# A nanobody against a Sphingomonas DUF3168 domain-containing protein

The surface this nanobody covers on the Sphingomonas DUF3168 domain-containing protein comprises the end of an early helix, the proline-containing loop after it, and neighboring leucines on another helix. All structures here, and all verdicts on whether a mutation helps binding, come from computation rather than measurement.

Target: MIEAKLTSLLRTVCPSVFPVNAPQGVKAPFVIYSRVSTTRLRDFDGPTGNAMPTFRVDVYALDFDLARSLASSIRKKLDGYSDDTLDDCQLVNEQDLSDLTNNVALTRINLEFKVSHKE

Starting nanobody: QVQLQESGGGLVQAGGSLRLSCAASGRTSSITMMGWFRKAPGKEREFVAAIVLESGLTYYADSVKGRFAFSRDNAKNTVYLQMNSLKPEDTAVYYCVARLAAYAYSESEESYKYWGQGTQVTVSS

Backbone model:
Amino acid sequence: MIEAKLTSLLRTVCPSVFPVNAPQGVKAPFVIYSRVSTTRLRDFDGPTGNAMPTFRVDVYALDFDLARSLASSIRKKLDGYSDDTLDDCQLVNEQDLSDLTNNVALTRINLEFKVSHKE
Amino acid sequence: QVQLQESGGGLVQAGGSLRLSCAASGRTSSITMMGWFRKAPGKEREFVAAIVLESGLTYYADSVKGRFAFSRDNAKNTVYLQMNSLKPEDTAVYYCVARLAAYAYSESEESYKYWGQGTQVTVSS
Repeated sequence: MIEAKLTSLLRTVCPSVFPVNAPQGVKAPFVIYSRVSTTRLRDFDGPTGNAMPTFRVDVYALDFDLARSLASSIRKKLDGYSDDTLDDCQLVNEQDLSDLTNNVALTRINLEFKVSHKE
Repeated sequence: QVQLQESGGGLVQAGGSLRLSCAASGRTSSITMMGWFRKAPGKEREFVAAIVLESGLTYYADSVKGRFAFSRDNAKNTVYLQMNSLKPEDTAVYYCVARLAAYAYSESEESYKYWGQGTQVTVSS
């Protein structure tokens, strides 16, 4: 549910969005997302039904300017986002990286978002 | 309901340029990509180019890469295809297309829900 929402938002920026791993043969640019942790909130009465997963979002592109532009668009789309299903989405980290795939150097930009929602 | 209106087609000599425009109207908020397909006589419709409206990310068929440039206006209601270095092989009816965010990227015509009526581009030798 929350992953489907994240996929939908990311596809407004880049249509090649995949969980965890890119399929073989996918050409840049593409976006990979994965959940890296989840905090579930509790009180004296037990679970509150609120969860705060952290998602890693990686943008891959052959061109640095393109990767930066896509990362900027993702940041603008997601940072501070809320709706009926998603209470908040906070950018908590952004890092420029590089990667080598099949002897082709790709620019990789990692963004991390902490998402708050009711399960 | 989305309506797409093409303009800018015509007759041009080989090596020349044309600029196609497509204006979207109706329930446009659900559209994530707009693009162009073309149909030449005796050939199947083929993907030409597409643009992601929110980010400006562009895609091109190999046959037009480097010669065609896709862009959009700031309101994102109109997209443009600048066609340079035109060849007789580019002669076709060009259709503006639009799609929703429901699926991953695709160059398949079945992925595009809305189609314009088409505009003729003719490149003479």

Numbering is sequential along each chain, not by an antibody scheme. At the start, the binder's CDR2 supplies most of the interface: Val52, Glu54, Ser55, Leu57 and Tyr59 cover target residues Thr12 through Pro15, and Leu57 also reaches the target's Pro29, Leu66 and Leu70. Binder Met33 and Tyr105 rest on Pro15 too. Each trial mutates the current lead, initially this starting design.

## CDR3 beside the target's Arg11 and Pro15

Trial 1 is A101R; predicted classification: affinity-reducing. The original CDR3 alanine only grazes target Arg11, and with arginine there the complex has no reliable pose. Crowding or repulsion between like charges is conceivable, but the contacts establish neither. The starting design remains the lead.

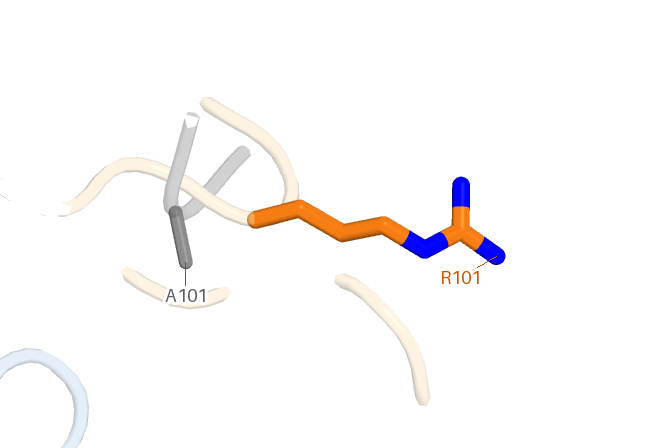
A101R is overlaid on the earlier pose, with the old side chain gray and the new one orange; no target residue, blue in these close-ups, is near enough to draw. Throughout, dashed lines are the polar contacts of just the one model drawn; some don't hold up in repeat predictions, and the text doesn't count them.

Trial 2, the S106V variant, is a keeper, predicted to bind better. Serine at this CDR3 position has no lasting contact, whereas valine packs against target Pro15, plausibly because its methyl groups suit the nonpolar ring. That appears to outweigh the loss of binder Val52 and Tyr105 from Pro15, and of Glu54 from target Thr12.

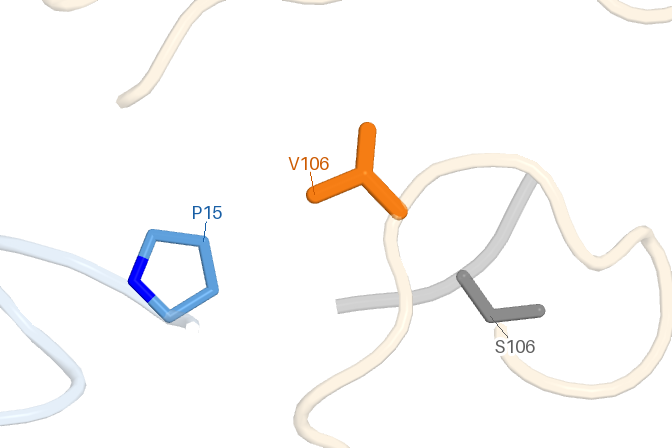
S106V is shown with target Pro15.

Following A101R+Y103S in trial 3, the modelled complex is more stable, and both mutations are carried forward. Arg101 gives up alanine's faint contacts with target Ser8, Arg11 and Thr12, while Ser103 brushes Arg11 and Pro15 where tyrosine brushed only Pro15. Elsewhere in the binder, Ala102 settles against Arg11, Val52 regains Pro15, and Ala104 leaves target Phe18. The loop may be reseating, though neither mutation can take the credit alone. Unlike in trial 1, Arg101 is tolerated, so its effect seems to depend on its neighbors.

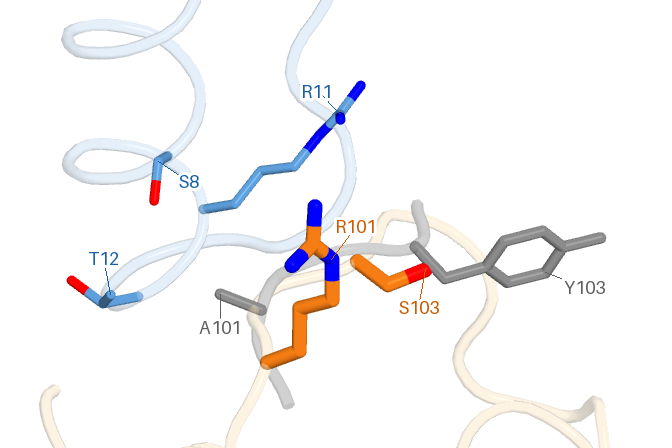
A101R+Y103S is shown with target Ser8, Arg11 and Thr12.

## The loops along the target's helix end

In trial 4, the model says S55Y+L57M+S103D greatly weakens the interface. In the current lead, CDR2's Ser55 packs on target Val13 and hydrogen-bonds to its backbone, and Leu57 sits among target Cys14, Pro29, Leu66 and Leu70. The variant has no dependable pose and is discarded. Tyrosine may be too large for serine's place, but the flexible Met57 and charged Asp103 could also contribute.

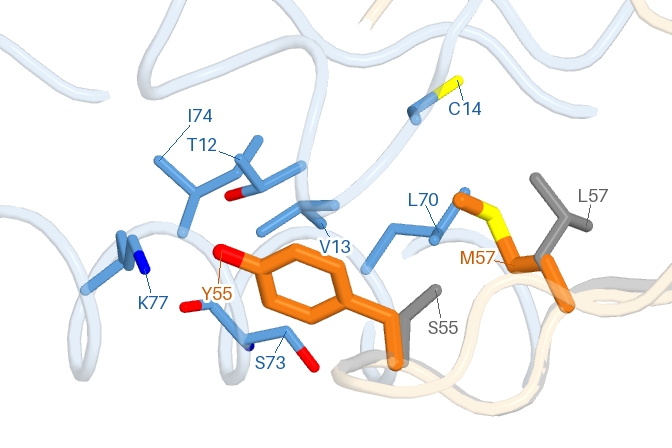
S55Y and L57M are overlaid on the earlier pose near target Val13, Cys14, Leu70 and Ser73.

Trial 5 is T32I; predicted classification: affinity-neutral. This CDR1 threonine scarcely reaches target Thr12, whereas isoleucine packs against it, and binder Ala102 adds a contact with target Ser8. The extra packing brings no clear benefit, so Thr32 stays.

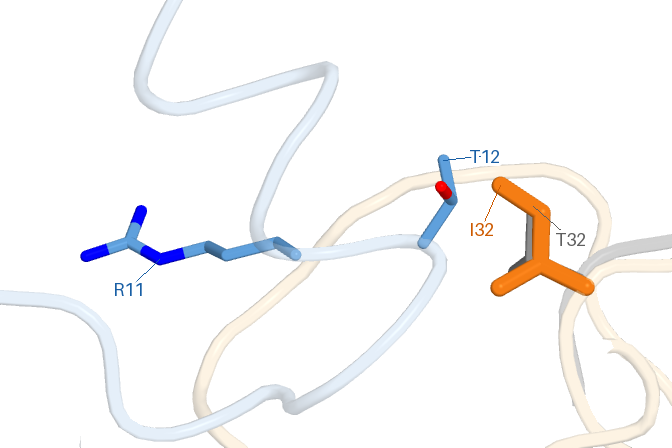
T32I is shown with target Arg11 and Thr12.

Trial 6, the S103R+V106T variant, is dropped, with far weaker binding predicted. No credible pose emerges. Arginine replaces a small residue beside the target's positively charged Arg11, and threonine puts a hydroxyl where valine offers Pro15 a methyl group. Either could be costly.

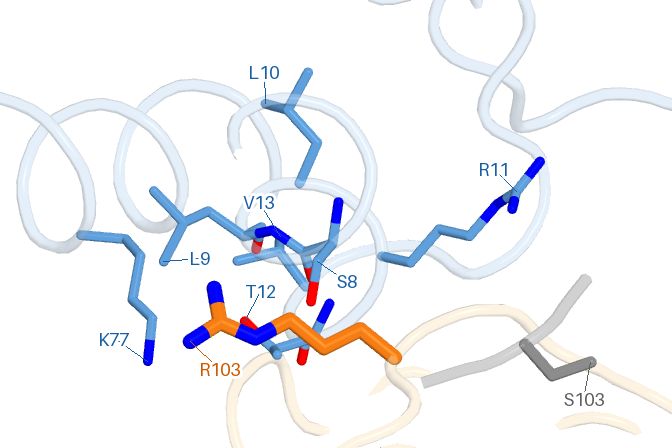
S103R is overlaid on the earlier pose near target Ser8, Arg11 and Thr12.

Following V52T+S55N+A104I in trial 7, the modelled complex is much less stable, and the lead is unchanged. Threonine adds polarity where binder Val52 lies on target Val13 and Pro15, asparagine alters the geometry at Ser55's backbone hydrogen bond, and isoleucine enlarges an alanine that skims Arg11 and Pro15. With no reliable pose, the effects cannot be separated.

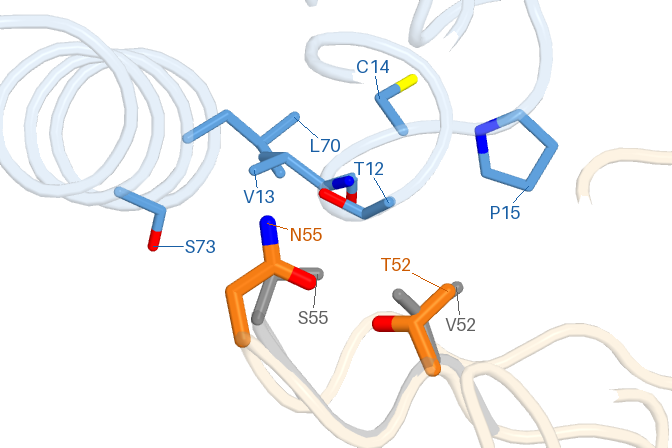
V52T and S55N are overlaid on the earlier pose near target Thr12, Val13 and Pro15.

## The target's nonpolar patch and its margins

In trial 8, the model says L57I+A102L weakens the interface severely, and it is set aside. No convincing pose forms. Isoleucine is as nonpolar as leucine but branches nearer the backbone, which may fit the patch around target Leu66 and Leu70 poorly. Equally, leucine may be too bulky where binder Ala102 lies against target Arg11 and Thr12.

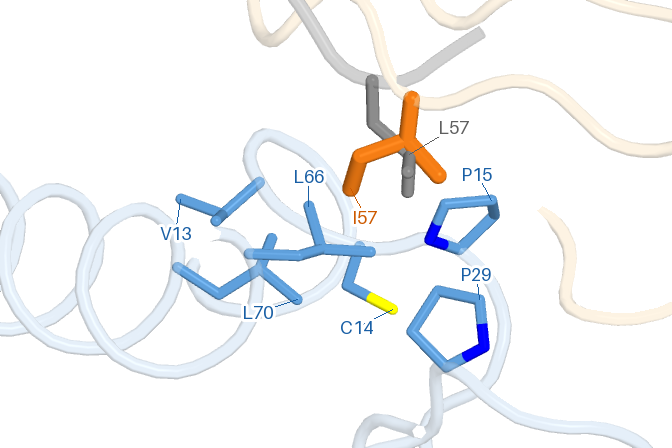
L57I is shown with target Cys14, Pro29, Leu66 and Leu70.

Trial 9 is V52F+V106T; predicted classification: strongly affinity-reducing. Both binder valines pack on target Pro15 in the current lead, which stays in place. One becomes much larger and the other more polar, and the pose turns uncertain. Thr106 also appears in trial 6, making it a suspect, although it is never tested alone.

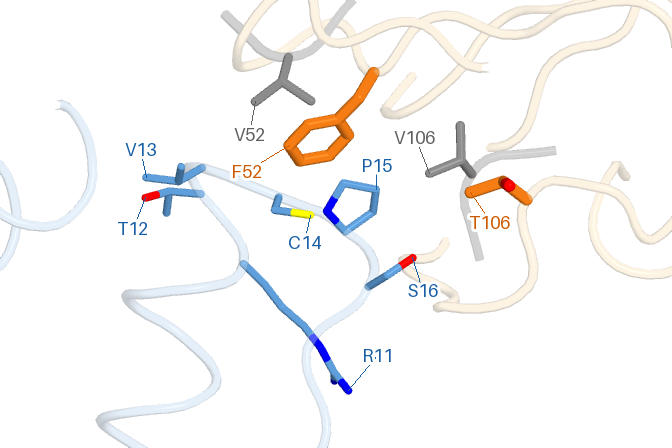
V52F+V106T is shown with target residues Arg11 through Ser16.

Trial 10, the Y59L+S103F variant, is dropped, as it is expected to bind far worse. It removes the CDR2 aromatic ring that rests on target Pro15 and adds one where Ser103 lightly meets Arg11 and Pro15. Aromatic rings often pair well with proline, so losing Tyr59 may matter, but there is no trustworthy pose to confirm this.

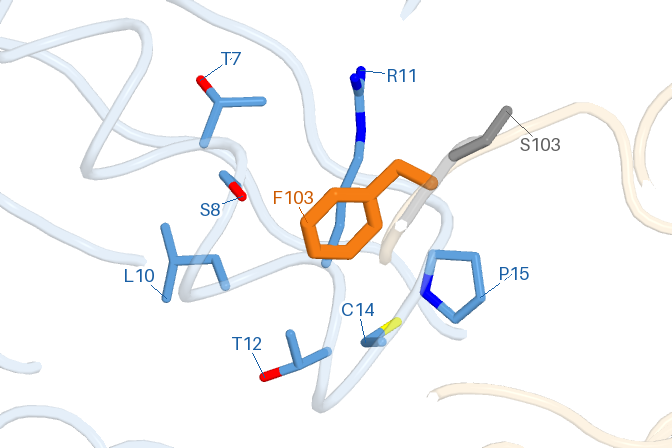
S103F is overlaid on the earlier pose near target Ser8, Arg11 and Pro15.

## Charged residues around the rim

Following R99L in trial 11, the modelled complex is less stable, so Arg99 stays. This CDR3 arginine only grazes target Pro15, and leucine makes no lasting contact. Binder Glu54 even gains a salt bridge to target Lys77. The contacts do little to explain the decline; Arg99 may help shape its own loop.

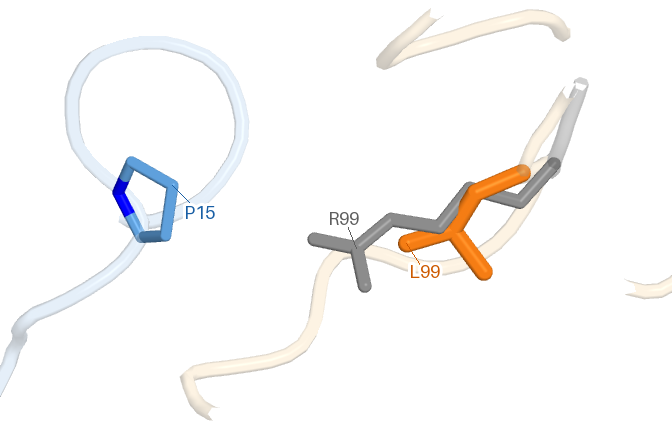
R99L is shown with target Pro15.

In trial 12, the model says A102E+S103A weakens the interface sharply, and neither mutation is kept. Glu102 retains alanine's packing on target Arg11 and Thr12, and Ala103 keeps serine's light contacts. Binder Glu54 gains packing and a salt bridge with target Lys77, while Ala104 reaches target Phe18. These contacts do not account for the loss. Glu102 forms no salt bridge with Arg11, however, so its charge may be partly buried without compensation.

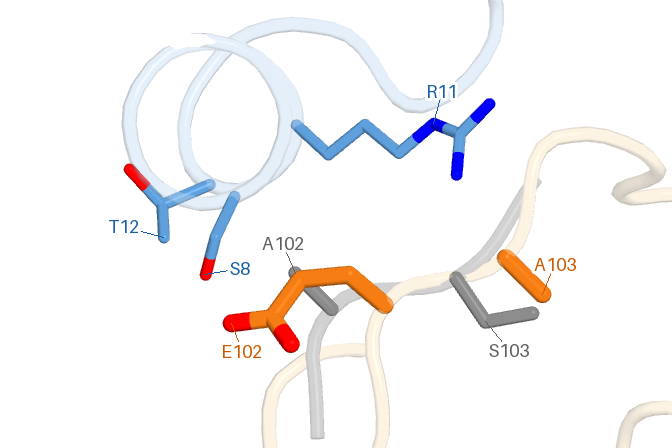
A102E+S103A is shown with target Ser8, Arg11 and Thr12.

Trial 13 is V52Y+E54Q+V106M; predicted classification: strongly affinity-reducing. The variant lacks a reliable pose and is discarded. It enlarges both binder valines on target Pro15 and removes the charge from Glu54, which lies against target Thr12. As in trial 9, an aromatic at position 52 may crowd the site, though it again comes with other mutations.

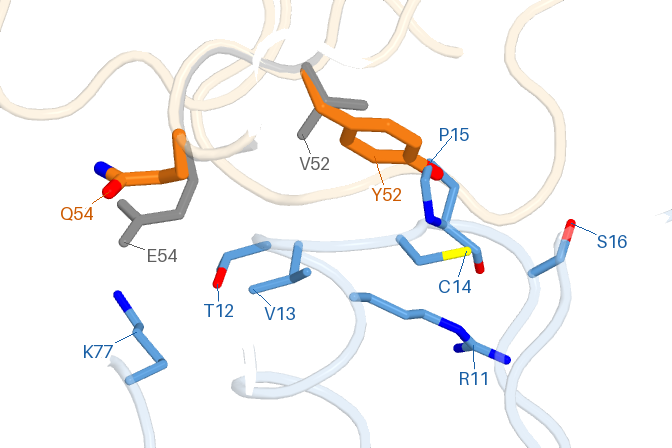
V52Y and E54Q are overlaid on the earlier pose near target Thr12, Val13, Pro15 and Lys77.

## The face of the target's Arg11

Trial 14, the L53M+A104I+E109P variant, is predicted to bind better and becomes the current lead. Ile104 packs on target Arg11, which alanine only skimmed, plausibly using the nonpolar stretch of the arginine side chain. Binder Glu54 gains a contact with target Val13. Positions 53 and 109 make no steady target contact before or after, but could affect loop shape, so the credit belongs to the set. Since Ile104 is accepted here, suspicion in trial 7 shifts toward the CDR2 mutations.

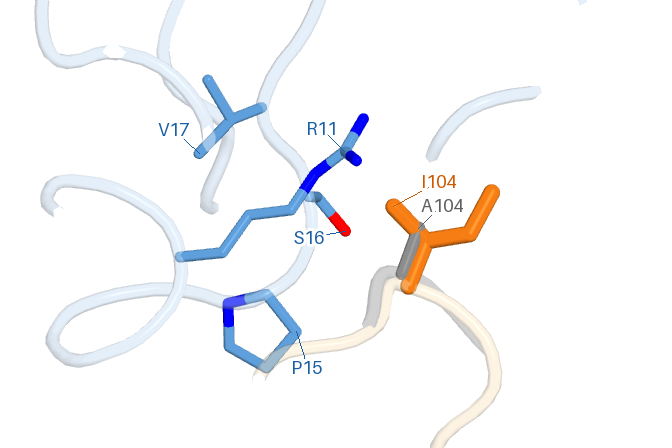
A104I is shown with target Arg11, Pro15, Ser16 and Val17.

Following S55L+S103Y+I104M in trial 15, the modelled complex is far less stable, and the lead stands. No dependable pose remains. Leucine lacks the hydroxyl of Ser55, which may cost the hydrogen bond to target Val13. Tyrosine restores bulk at position 103 near target Pro15, and methionine changes the shape presented to Arg11. Any of these could contribute.

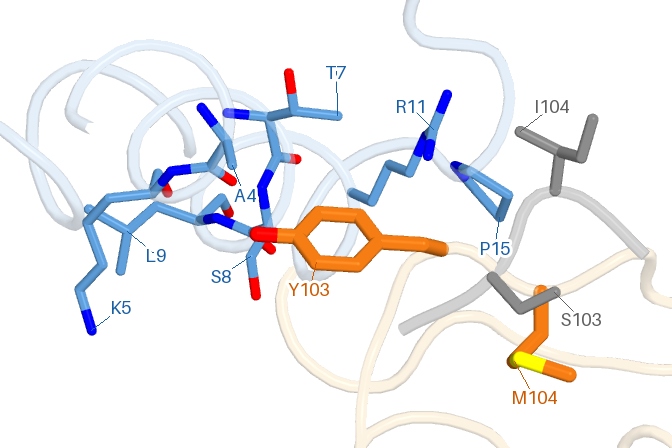
S103Y and I104M are overlaid on the earlier pose near target Ser8, Arg11 and Pro15.

## What this target wants from a binder

The best design comes from trial 14 and carries L53M, A101R, Y103S, A104I, S106V and E109P. It is predicted to bind far better than the start, with moderate confidence in the modelled interface.

Final nanobody: QVQLQESGGGLVQAGGSLRLSCAASGRTSSITMMGWFRKAPGKEREFVAAIVMESGLTYYADSVKGRFAFSRDNAKNTVYLQMNSLKPEDTAVYYCVARLRASIYVESPESYKYWGQGTQVTVSS

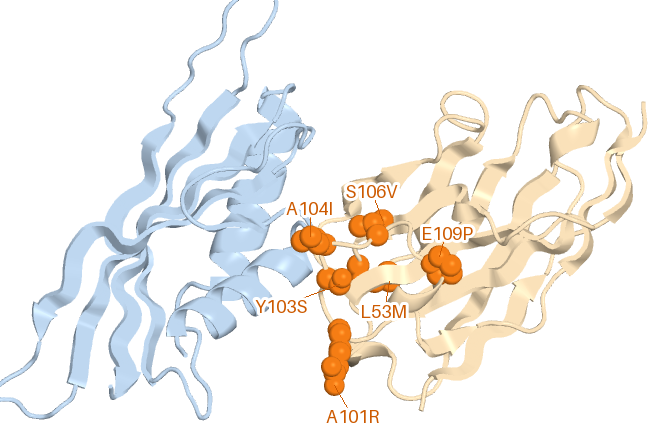
The final complex is shown with the target pale blue, the binder pale orange, and side chains that differ from the start as orange spheres.

The predictions favor nonpolar cover for target Pro15, supplied by binder Val52, Tyr59 and Val106, with Val106 the only gain traced to a single mutation. They also favor keeping the binder's small, hydrogen-bonding Ser55 at the backbone of target Val13, with Glu54 alongside, and Leu57 against target Cys14, Pro29, Leu66 and Leu70. Around target Arg11, the preferred binder arrangement is a compact Ala102, a small Ser103 and a hydrophobic Ile104, with Arg99 retained nearby.

The predictions argue against aromatics at binder position 52, larger residues at 55 or 102, and polarity at 106, although this evidence comes mostly from combined mutations. Extra contacts are not enough by themselves: packing from Ile32 makes no clear difference, and the salt bridge to target Lys77 is gained only in variants predicted to bind worse.